# Antibody variants against the Ras-associating domain of afadin

The target was the Ras-associating domain of mouse afadin: FHGVMRFYFQDKAAGNFATKCIRVSSTATTQDVIETLAEKFRPDMRMLSSPKYSLYEVHVSGERRLDIDEKPLVVQLNWNKDDREGRFVLKNEND

The starting antibody Fv, with each chain numbered sequentially, was: VH: QITLKESGPTLVKPTQTLTLTCTFSGFGQLNEYQRISWIRQPPGKALEWLASIDHEDKKFYNPSLKSRLTVTKDTSKNQVVLTMTNMDPVDTATYYCARRDFGTFDYWGQGTLVTVSS VL: DIQMTQSPSSLSTSVGDRVTITCRASQDIGENFAWYQQKPGKAPKLLIYDAYTLRSGVASRFSGSGSGTDFTFTISSLQPEDVATYFCQQSGALPPTFGQGTKLEIK

Backbone model:
Amino acid sequence: FHGVMRFYFQDKAAGNFATKCIRVSSTATTQDVIETLAEKFRPDMRMLSSPKYSLYEVHVSGERRLDIDEKPLVVQLNWNKDDREGRFVLKNEND
Amino acid sequence: QITLKESGPTLVKPTQTLTLTCTFSGFGQLNEYQRISWIRQPPGKALEWLASIDHEDKKFYNPSLKSRLTVTKDTSKNQVVLTMTNMDPVDTATYYCARRDFGTFDYWGQGTLVTVSS
Amino acid sequence: DIQMTQSPSSLSTSVGDRVTITCRASQDIGENFAWYQQKPGKAPKLLIYDAYTLRSGVASRFSGSGSGTDFTFTISSLQPEDVATYFCQQSGALPPTFGQGTKLEIK
Repeated sequence: FHGVMRFYFQDKAAGNFATKCIRVSSTATTQDVIETLAEKFRPDMRMLSSPKYSLYEVHVSGERRLDIDEKPLVVQLNWNKDDREGRFVLKNEND
Repeated sequence: QITLKESGPTLVKPTQTLTLTCTFSGFGQLNEYQRISWIRQPPGKALEWLASIDHEDKKFYNPSLKSRLTVTKDTSKNQVVLTMTNMDPVDTATYYCARRDFGTFDYWGQGTLVTVSS
Repeated sequence: DIQMTQSPSSLSTSVGDRVTITCRASQDIGENFAWYQQKPGKAPKLLIYDAYTLRSGVASRFSGSGSGTDFTFTISSLQPEDVATYFCQQSGALPPTFGQGTKLEIK
């Protein structure tokens, strides 16, 4: 099945966050999602060799980096219902 | 229990420099997604963002006012200080300290009215 | 700078009525958008972020919609405590900018 997920990207040069929604398969891995998000947030970076991104889940209690084989839609579905203000953040690890 | 509170003068004469202090508590140290920000609202008018400062002391300024603004942070006191030079009667406004979290302002101080007149 | 234009400037309606306020951005900001409530003599209060996400603790009668340049704020059934000025804000570019506000009153 599929769900719509919201992701954030930090533009450190501009000091701003952008957000976008994408449709995500329940079988899509963190790696699959990162590749899709790189195209949507920084299409100019596809012309560069291999920027390194990671995906984090961010909550009031703290944050966790997702392993490349995890399935972000499944991770989101397992969040506590009272913790609805959790966010997924795409980070450029070259910083 | 997150709080922010503005302090400073309520009356300033034209050409003087305004210095405002924001004291904040209830959320510990800023993280990379959060900034302390200054926003003003002239009576009956729209809010105008002035400046922000992040967890690493990176500073962000409204380009239209950048030459007049300085923002600094004292982490040991949980304080952020705004300085605005060459004040003019058109700068009369309520000045707010607010927390910016992922681009929006989720906690605000009560504001302080600053009147600029002779 | 991105200009945010709200409509209407003021609105007077009855308890229980549906209220609709609109905001237009001068350029595409995606869903980088928020709504605030400001009661007389008080600071703004964040109600909705990311165009339609209701902040925790905000009453479910409030909602938002839209993407790109056109955004809508709705109160499904107006309550007496909703008398306030409502502002939109874009977060798609620096500087963040605000609408001029819509003053909501009860008849």

All structures and binding outcomes here were computed, and none has been checked by experiment.

## Light CDR1 and the target's Phe17–Thr19 strand

The first variant combined heavy Phe60→Leu/Arg100→Glu with light Asn32→Pro/Tyr52→Asp. Heavy Phe60 had rested on target Gly15, while the other three had hydrogen-bonded, respectively, to the target's Asn16, Thr19 backbone and Arg6. The changes left the binder's predicted potency about the same. Light Asp52 formed a salt bridge to Arg6 as light Asp50 lost its own, and the other new residues made little contact. Gains elsewhere may have offset the losses.

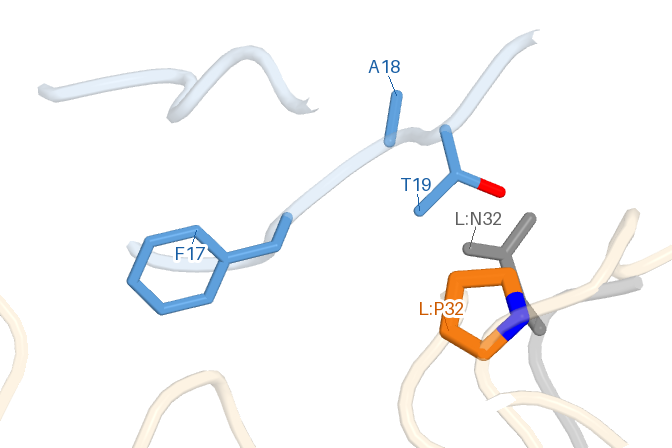
Light Asn32→Pro, with the old side chain gray, the new one orange, and target Phe17, Ala18 and Thr19 blue. In every panel, a dashed line is a polar contact in that particular model; a bond that most other predictions lack is treated as absent in the text.

Light Asn32→Gln/Ala93→Arg again replaced the asparagine bonded to target Thr19, along with an alanine that grazed target Asn16. The complex was predicted to be tighter, and this variant replaced the start as the reference for further changes. Gln32 bonded to the target's Phe17 backbone and lay against Ala18 and Thr19, while Arg93 stayed peripheral. The longer amide plausibly fitted this strand better, though the changes were not separated.

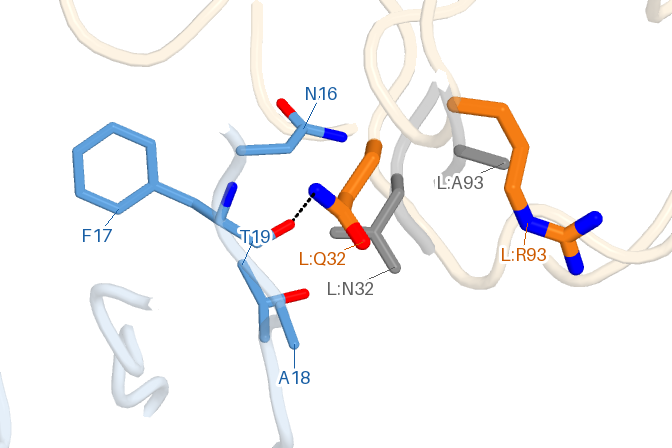
Light Asn32→Gln/Ala93→Arg beside target Asn16 through Thr19.

Light Gln32→Glu/Phe33→Leu/Tyr52→Asp/Gly92→Ser altered that glutamine, a noncontacting phenylalanine, and hydrogen-bond partners of target Arg6 and Asn16. This variant was expected to bind more weakly than the reference. Asp52 paired with Arg6 and Ser92 kept the backbone bond to Asn16, but Glu32 bonded to the backbone of Thr19 instead of Phe17. A carboxylate cannot donate a hydrogen bond as an amide does, which may have contributed.

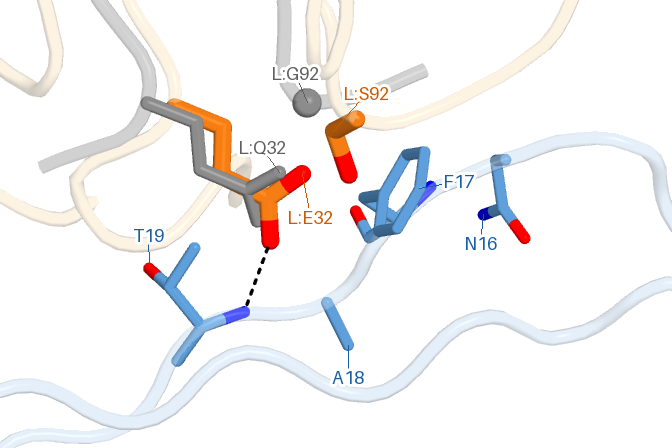
Light Gln32→Glu/Gly92→Ser beside target Asn16 through Thr19.

Heavy Arg100→Ala came with light Gln32→Val/Asp50→Leu/Ser91→Tyr. Arg100 had bonded to target Asn16, which Ser91 brushed; Gln32 had held the strand, and Asp50 had engaged target Arg6 and Tyr8. Taken together, the changes appeared to disfavor predicted binding strongly. Leu50 still lay against Arg6 and Tyr8, but the other three made little or no contact. Stripping polar bonds from several sites at once was the likely cost.

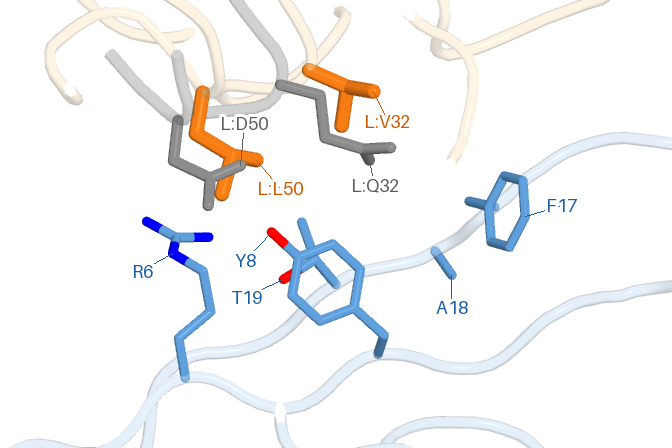
Light Asp50→Leu/Gln32→Val with target Arg6, Tyr8 and Phe17 through Thr19.

## Around target Arg87, Lys91 and Asn16

Heavy Asp101→Asn with light Pro96→Phe replaced a salt-bridge partner of target Arg87 and a proline without steady contact. The effect on modelled binding was essentially nothing. Asn101 only skimmed Arg87, while Phe96 settled against target Asn16. Either the bridge was worth little or the new packing made up for it.

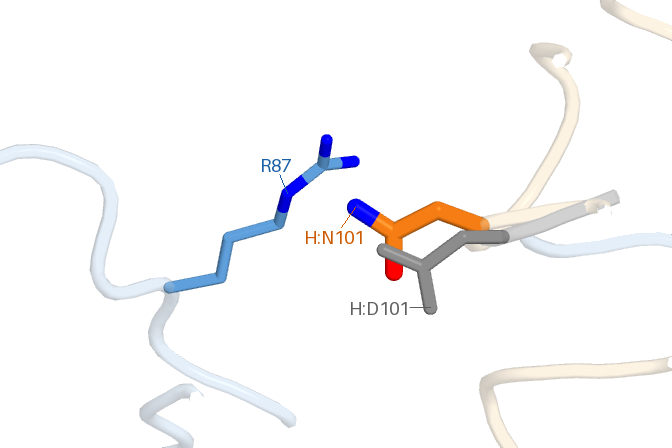
Heavy Asp101→Asn beside target Arg87.

Heavy Glu32→Ile removed a carboxylate that paired with target Lys91 but sat near the like-charged target Glu63. With it swapped in, the Fv ended up a weaker predicted binder. Isoleucine scarcely reached the target's Phe17 and Lys91, and hydrogen bonds to Asn16 and Arg6 disappeared elsewhere. This charged patch seemed to prefer a polar partner.

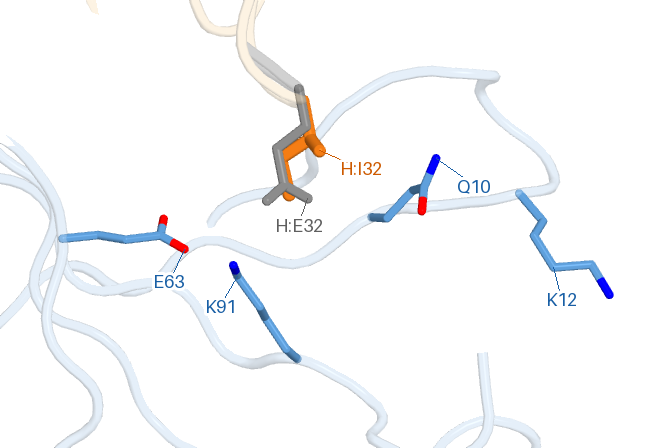
Heavy Glu32→Ile among target Gln10, Lys12, Glu63 and Lys91.

Heavy Asp101→Leu with light Ser91→Tyr revisited the bridge to target Arg87 and the serine near target Asn16. The pair rendered the binder neither more nor less potent in the prediction. Both new residues made only glancing contacts, again suggesting that the bridge was dispensable.

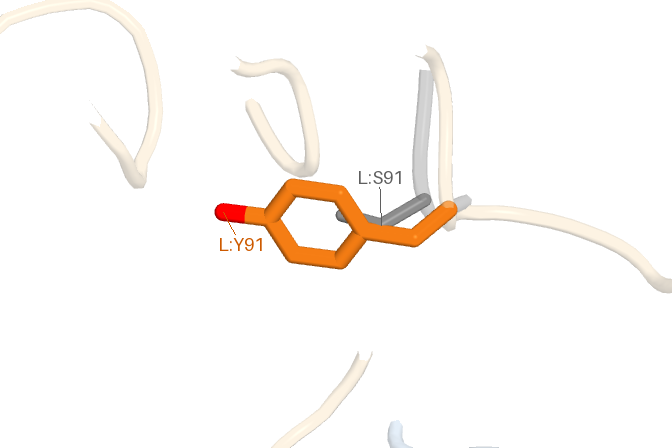
Light Ser91→Tyr, with no target residue close enough to draw.

Heavy Asp101→Asn was then joined by light Ser91→Tyr/Gly92→Lys/Pro96→Phe. Of the old residues, Asp101 had paired with target Arg87 and the Gly92 backbone had bonded to target Asn16. The complex was computed to be slightly tighter, and all four changes entered the reference. The Tyr91 backbone took over the Asn16 bond, Phe96 packed against Asn16, and light Arg93 and Leu94 engaged target Ala14. Light CDR3 may have seated better as a whole.

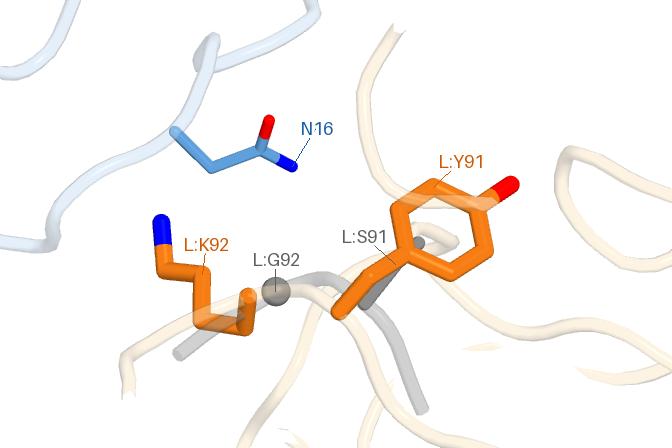
Light Gly92→Lys/Ser91→Tyr beside target Asn16.

## The CDR3 loops and their surroundings

Heavy Phe102→Asp replaced a ring nestled among target Tyr8, Phe17, Arg87 and Val89. This variant was expected to bind far more weakly. No reliable pose emerged, so its contacts could not be read. Putting a small charged group into a largely nonpolar site probably sacrificed packing and added a desolvation cost.

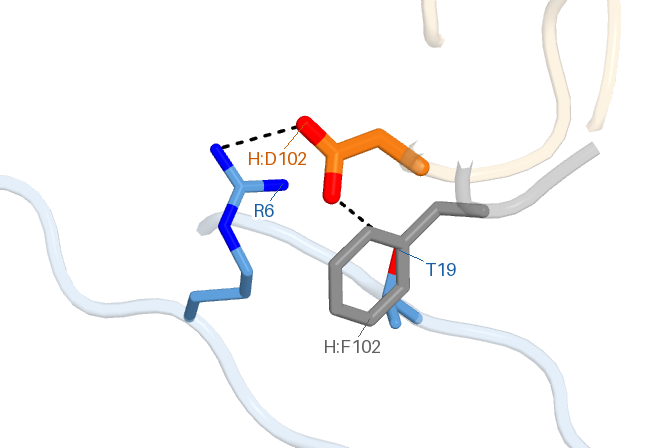
Heavy Phe102→Asp, with the old binder laid onto the new pose and target Arg6 and Thr19 drawn.

Heavy Arg100→Glu accompanied light Tyr52→Asp/Arg93→Glu/Leu94→Tyr. Arg100 had bonded to target Gly15 and Asn16 and Tyr52 to target Arg6, while the other two had covered target Ala14 and Gly15. As a set, the changes appeared to disfavor modelled binding. Glu100 lost contact, Asp52 paired with Arg6, and Glu93 and Tyr94 preserved their predecessors' contacts. The sizeable shift toward negative charge may have hurt, but no single change could be blamed.

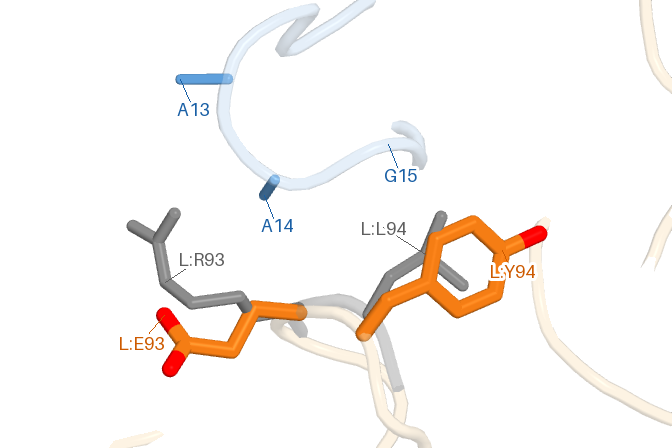
Light Leu94→Tyr/Arg93→Glu beside target Ala13, Ala14 and Gly15.

Heavy Arg100→Gln changed only the arginine bonded to the target's Asn16 and Gly15 backbone. Its effect was to improve predicted binding, and it was carried into the reference. Gln100 merely brushed Asn16, but heavy Arg35 took up the Gly15 bond, light Gln32 packed against target Ala18, and the light Arg55 backbone bonded to target Arg84. A smaller, neutral polar residue perhaps let its neighbors settle.

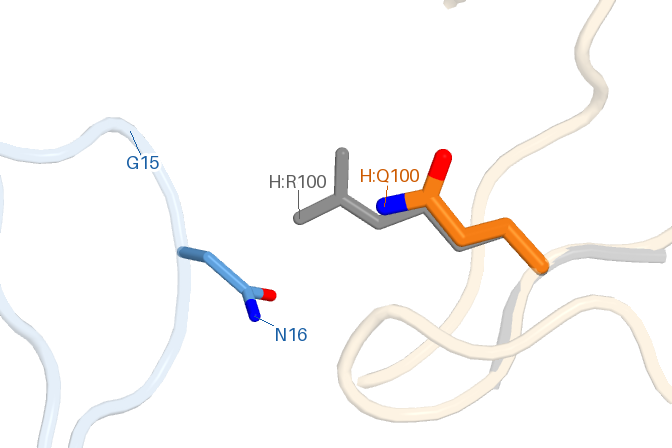
Heavy Arg100→Gln beside target Gly15 and Asn16.

Heavy Asn31→Thr/Lys59→Glu with light Phe33→Leu/Lys92→Asn involved residues clear of the target, apart from Lys92 grazing target Ala14. With these swapped in, the Fv was predicted to bind much like the reference. Asn92 made the same faint contact and the others stayed out of the interface, which probably explained the tolerance.

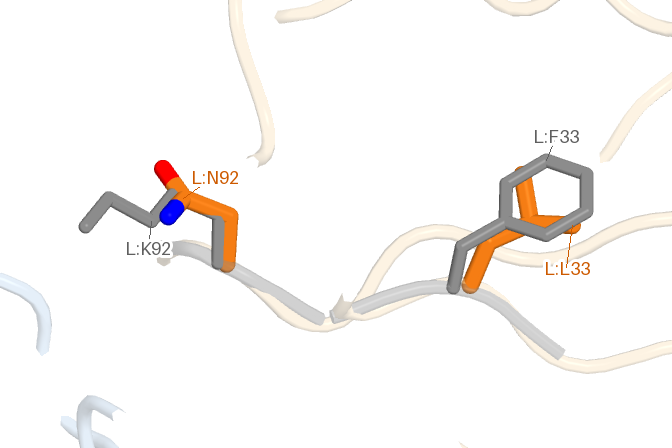
Light Lys92→Asn/Phe33→Leu, with no target residue close enough to draw.

Light Lys92→Ser altered that same lysine near target Ala14 by itself. It left computed potency about where it was. Serine also just reached Ala14, suggesting that the lysine's length and charge contributed little.

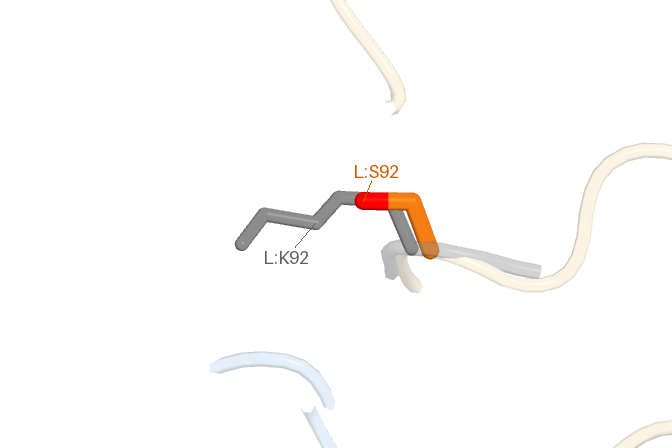
Light Lys92→Ser, with no target residue near enough to show.

## The charged flanks and the sheet between them

Heavy Glu32→Gln with light Arg55→Glu changed the salt-bridge partner of target Lys91 and a residue whose backbone bonded to target Arg84. This variant was expected to bind about as tightly as the reference. Heavy Gln32 gave up the bridge but hydrogen-bonded to target Glu63, while light Glu55 sat near the like-charged target Glu85. Unlike isoleucine, glutamine seemed to trade one polar contact for another.

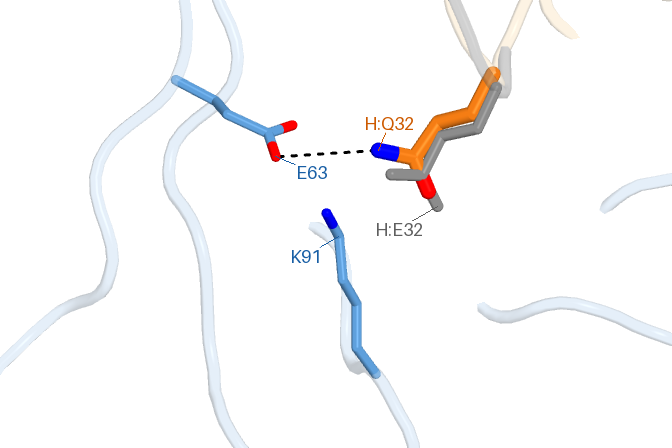
Heavy Glu32→Gln beside target Glu63 and Lys91.

Light Asp50→Trp replaced the carboxylate that formed a salt bridge with target Arg6 and a hydrogen bond with target Tyr8. Taken on its own, it appeared to disfavor predicted binding severely. The indole lay against the target's Arg6 and Thr19 but made neither polar interaction, and light Gln32 lost its packing. As with the earlier leucine, nonpolar bulk seemed a poor substitute for a small acid.

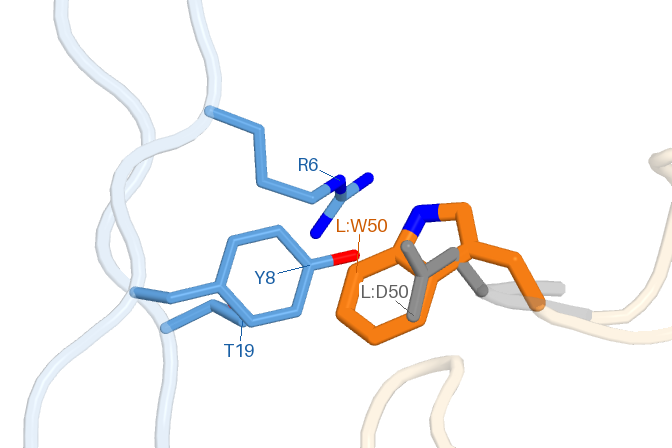
Light Asp50→Trp among target Arg6, Tyr8 and Thr19.

Heavy Phe102→Ile put a branched aliphatic group in place of the ring touching target Tyr8, Phe17, Arg87 and Val89. The effect was to reduce modelled binding, though less than aspartate had. Isoleucine no longer packed against Val89 but kept the other partners. Hydrophobicity apparently did part of the job, and the ring's reach the rest.

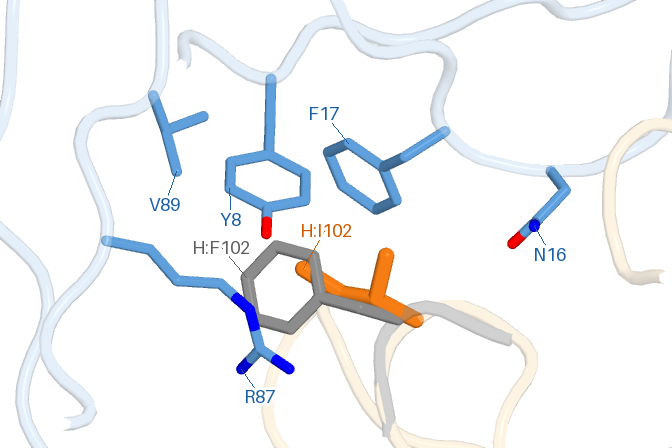
Heavy Phe102→Ile among target Tyr8, Asn16, Phe17, Arg87 and Val89.

Heavy Asn101→Leu came with light Phe33→Leu/Arg93→Glu/Leu94→Tyr. Asn101 had skimmed target Arg87, Phe33 had made no steady contact, and the last two had lain over target Ala14 and Gly15. With these in place, the Fv ended up a slightly weaker predicted binder. Their contacts mostly survived, but Tyr94 lacked the backbone bond to Ala14. Tyrosine had kept that bond earlier, so the cause remained unclear.

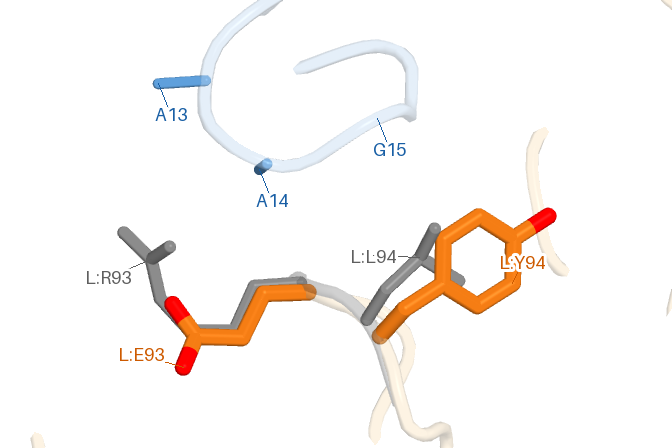
Light Leu94→Tyr/Arg93→Glu with target Ala13 through Gly15.

Light Gln32→Phe/Arg55→Tyr replaced the amide bonded to the target's Phe17 backbone and the residue bonded to target Arg84. The complex was predicted to be far looser. Tyr55 kept its backbone bond and leaned on target Glu85, while Phe32 covered Phe17 through Thr19 without a hydrogen bond. Heavy Phe102 also came away from target Tyr8, so the added bulk may have disturbed the wider fit.

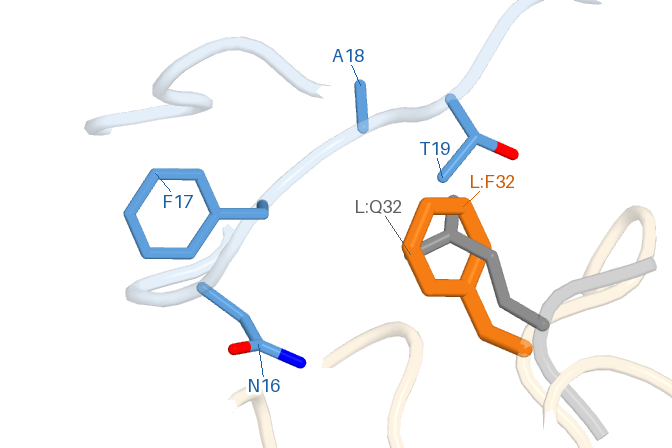
Light Gln32→Phe beside target Asn16 through Thr19.

## The whole interface

The best design was the reference reached with heavy Arg100→Gln, and it was predicted to bind far better than the start. It carried heavy Arg100→Gln/Asp101→Asn and light Asn32→Gln/Ser91→Tyr/Gly92→Lys/Ala93→Arg/Pro96→Phe.

Its sequence was: VH: QITLKESGPTLVKPTQTLTLTCTFSGFGQLNEYQRISWIRQPPGKALEWLASIDHEDKKFYNPSLKSRLTVTKDTSKNQVVLTMTNMDPVDTATYYCARQNFGTFDYWGQGTLVTVSS VL: DIQMTQSPSSLSTSVGDRVTITCRASQDIGEQFAWYQQKPGKAPKLLIYDAYTLRSGVASRFSGSGSGTDFTFTISSLQPEDVATYFCQQYKRLPFTFGQGTKLEIK

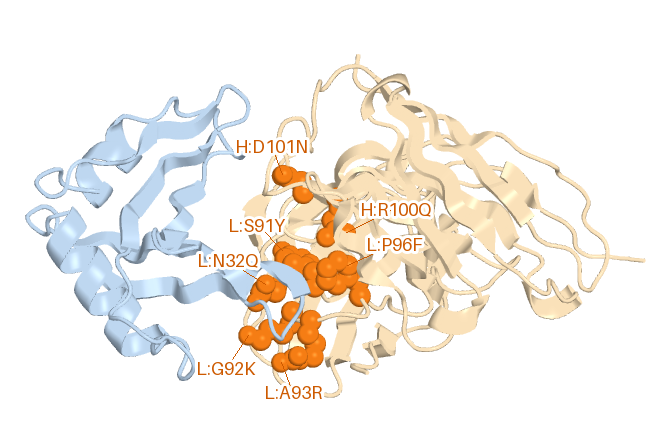
The final complex, with the target pale blue, the binder pale orange and side chains that differ from the start as orange spheres.

The predictions favored an aromatic ring at heavy 102, against target Tyr8, Phe17, Arg87 and Val89, and a small acid at light 50, facing target Arg6 and Tyr8. They also favored glutamine at light 32 along the target's Phe17–Thr19 strand, although that position was never changed alone. Heavy 32 suited a polar residue near target Glu63 and Lys91, and heavy 100 did better with glutamine than arginine. Heavy Tyr33, packed on the sheet, and light Glu31, paired with target Arg6, also carried the modelled interface but were never varied.

Light CDR3 held target Ala14 through Asn16 by backbone bonds and packing, while light 92 and heavy 101 tolerated several side chains. The changes to avoid, by these predictions, were a charged or smaller residue at heavy 102, and hydrophobic replacements for the polar contacts at light 50, heavy 32 and probably light 32.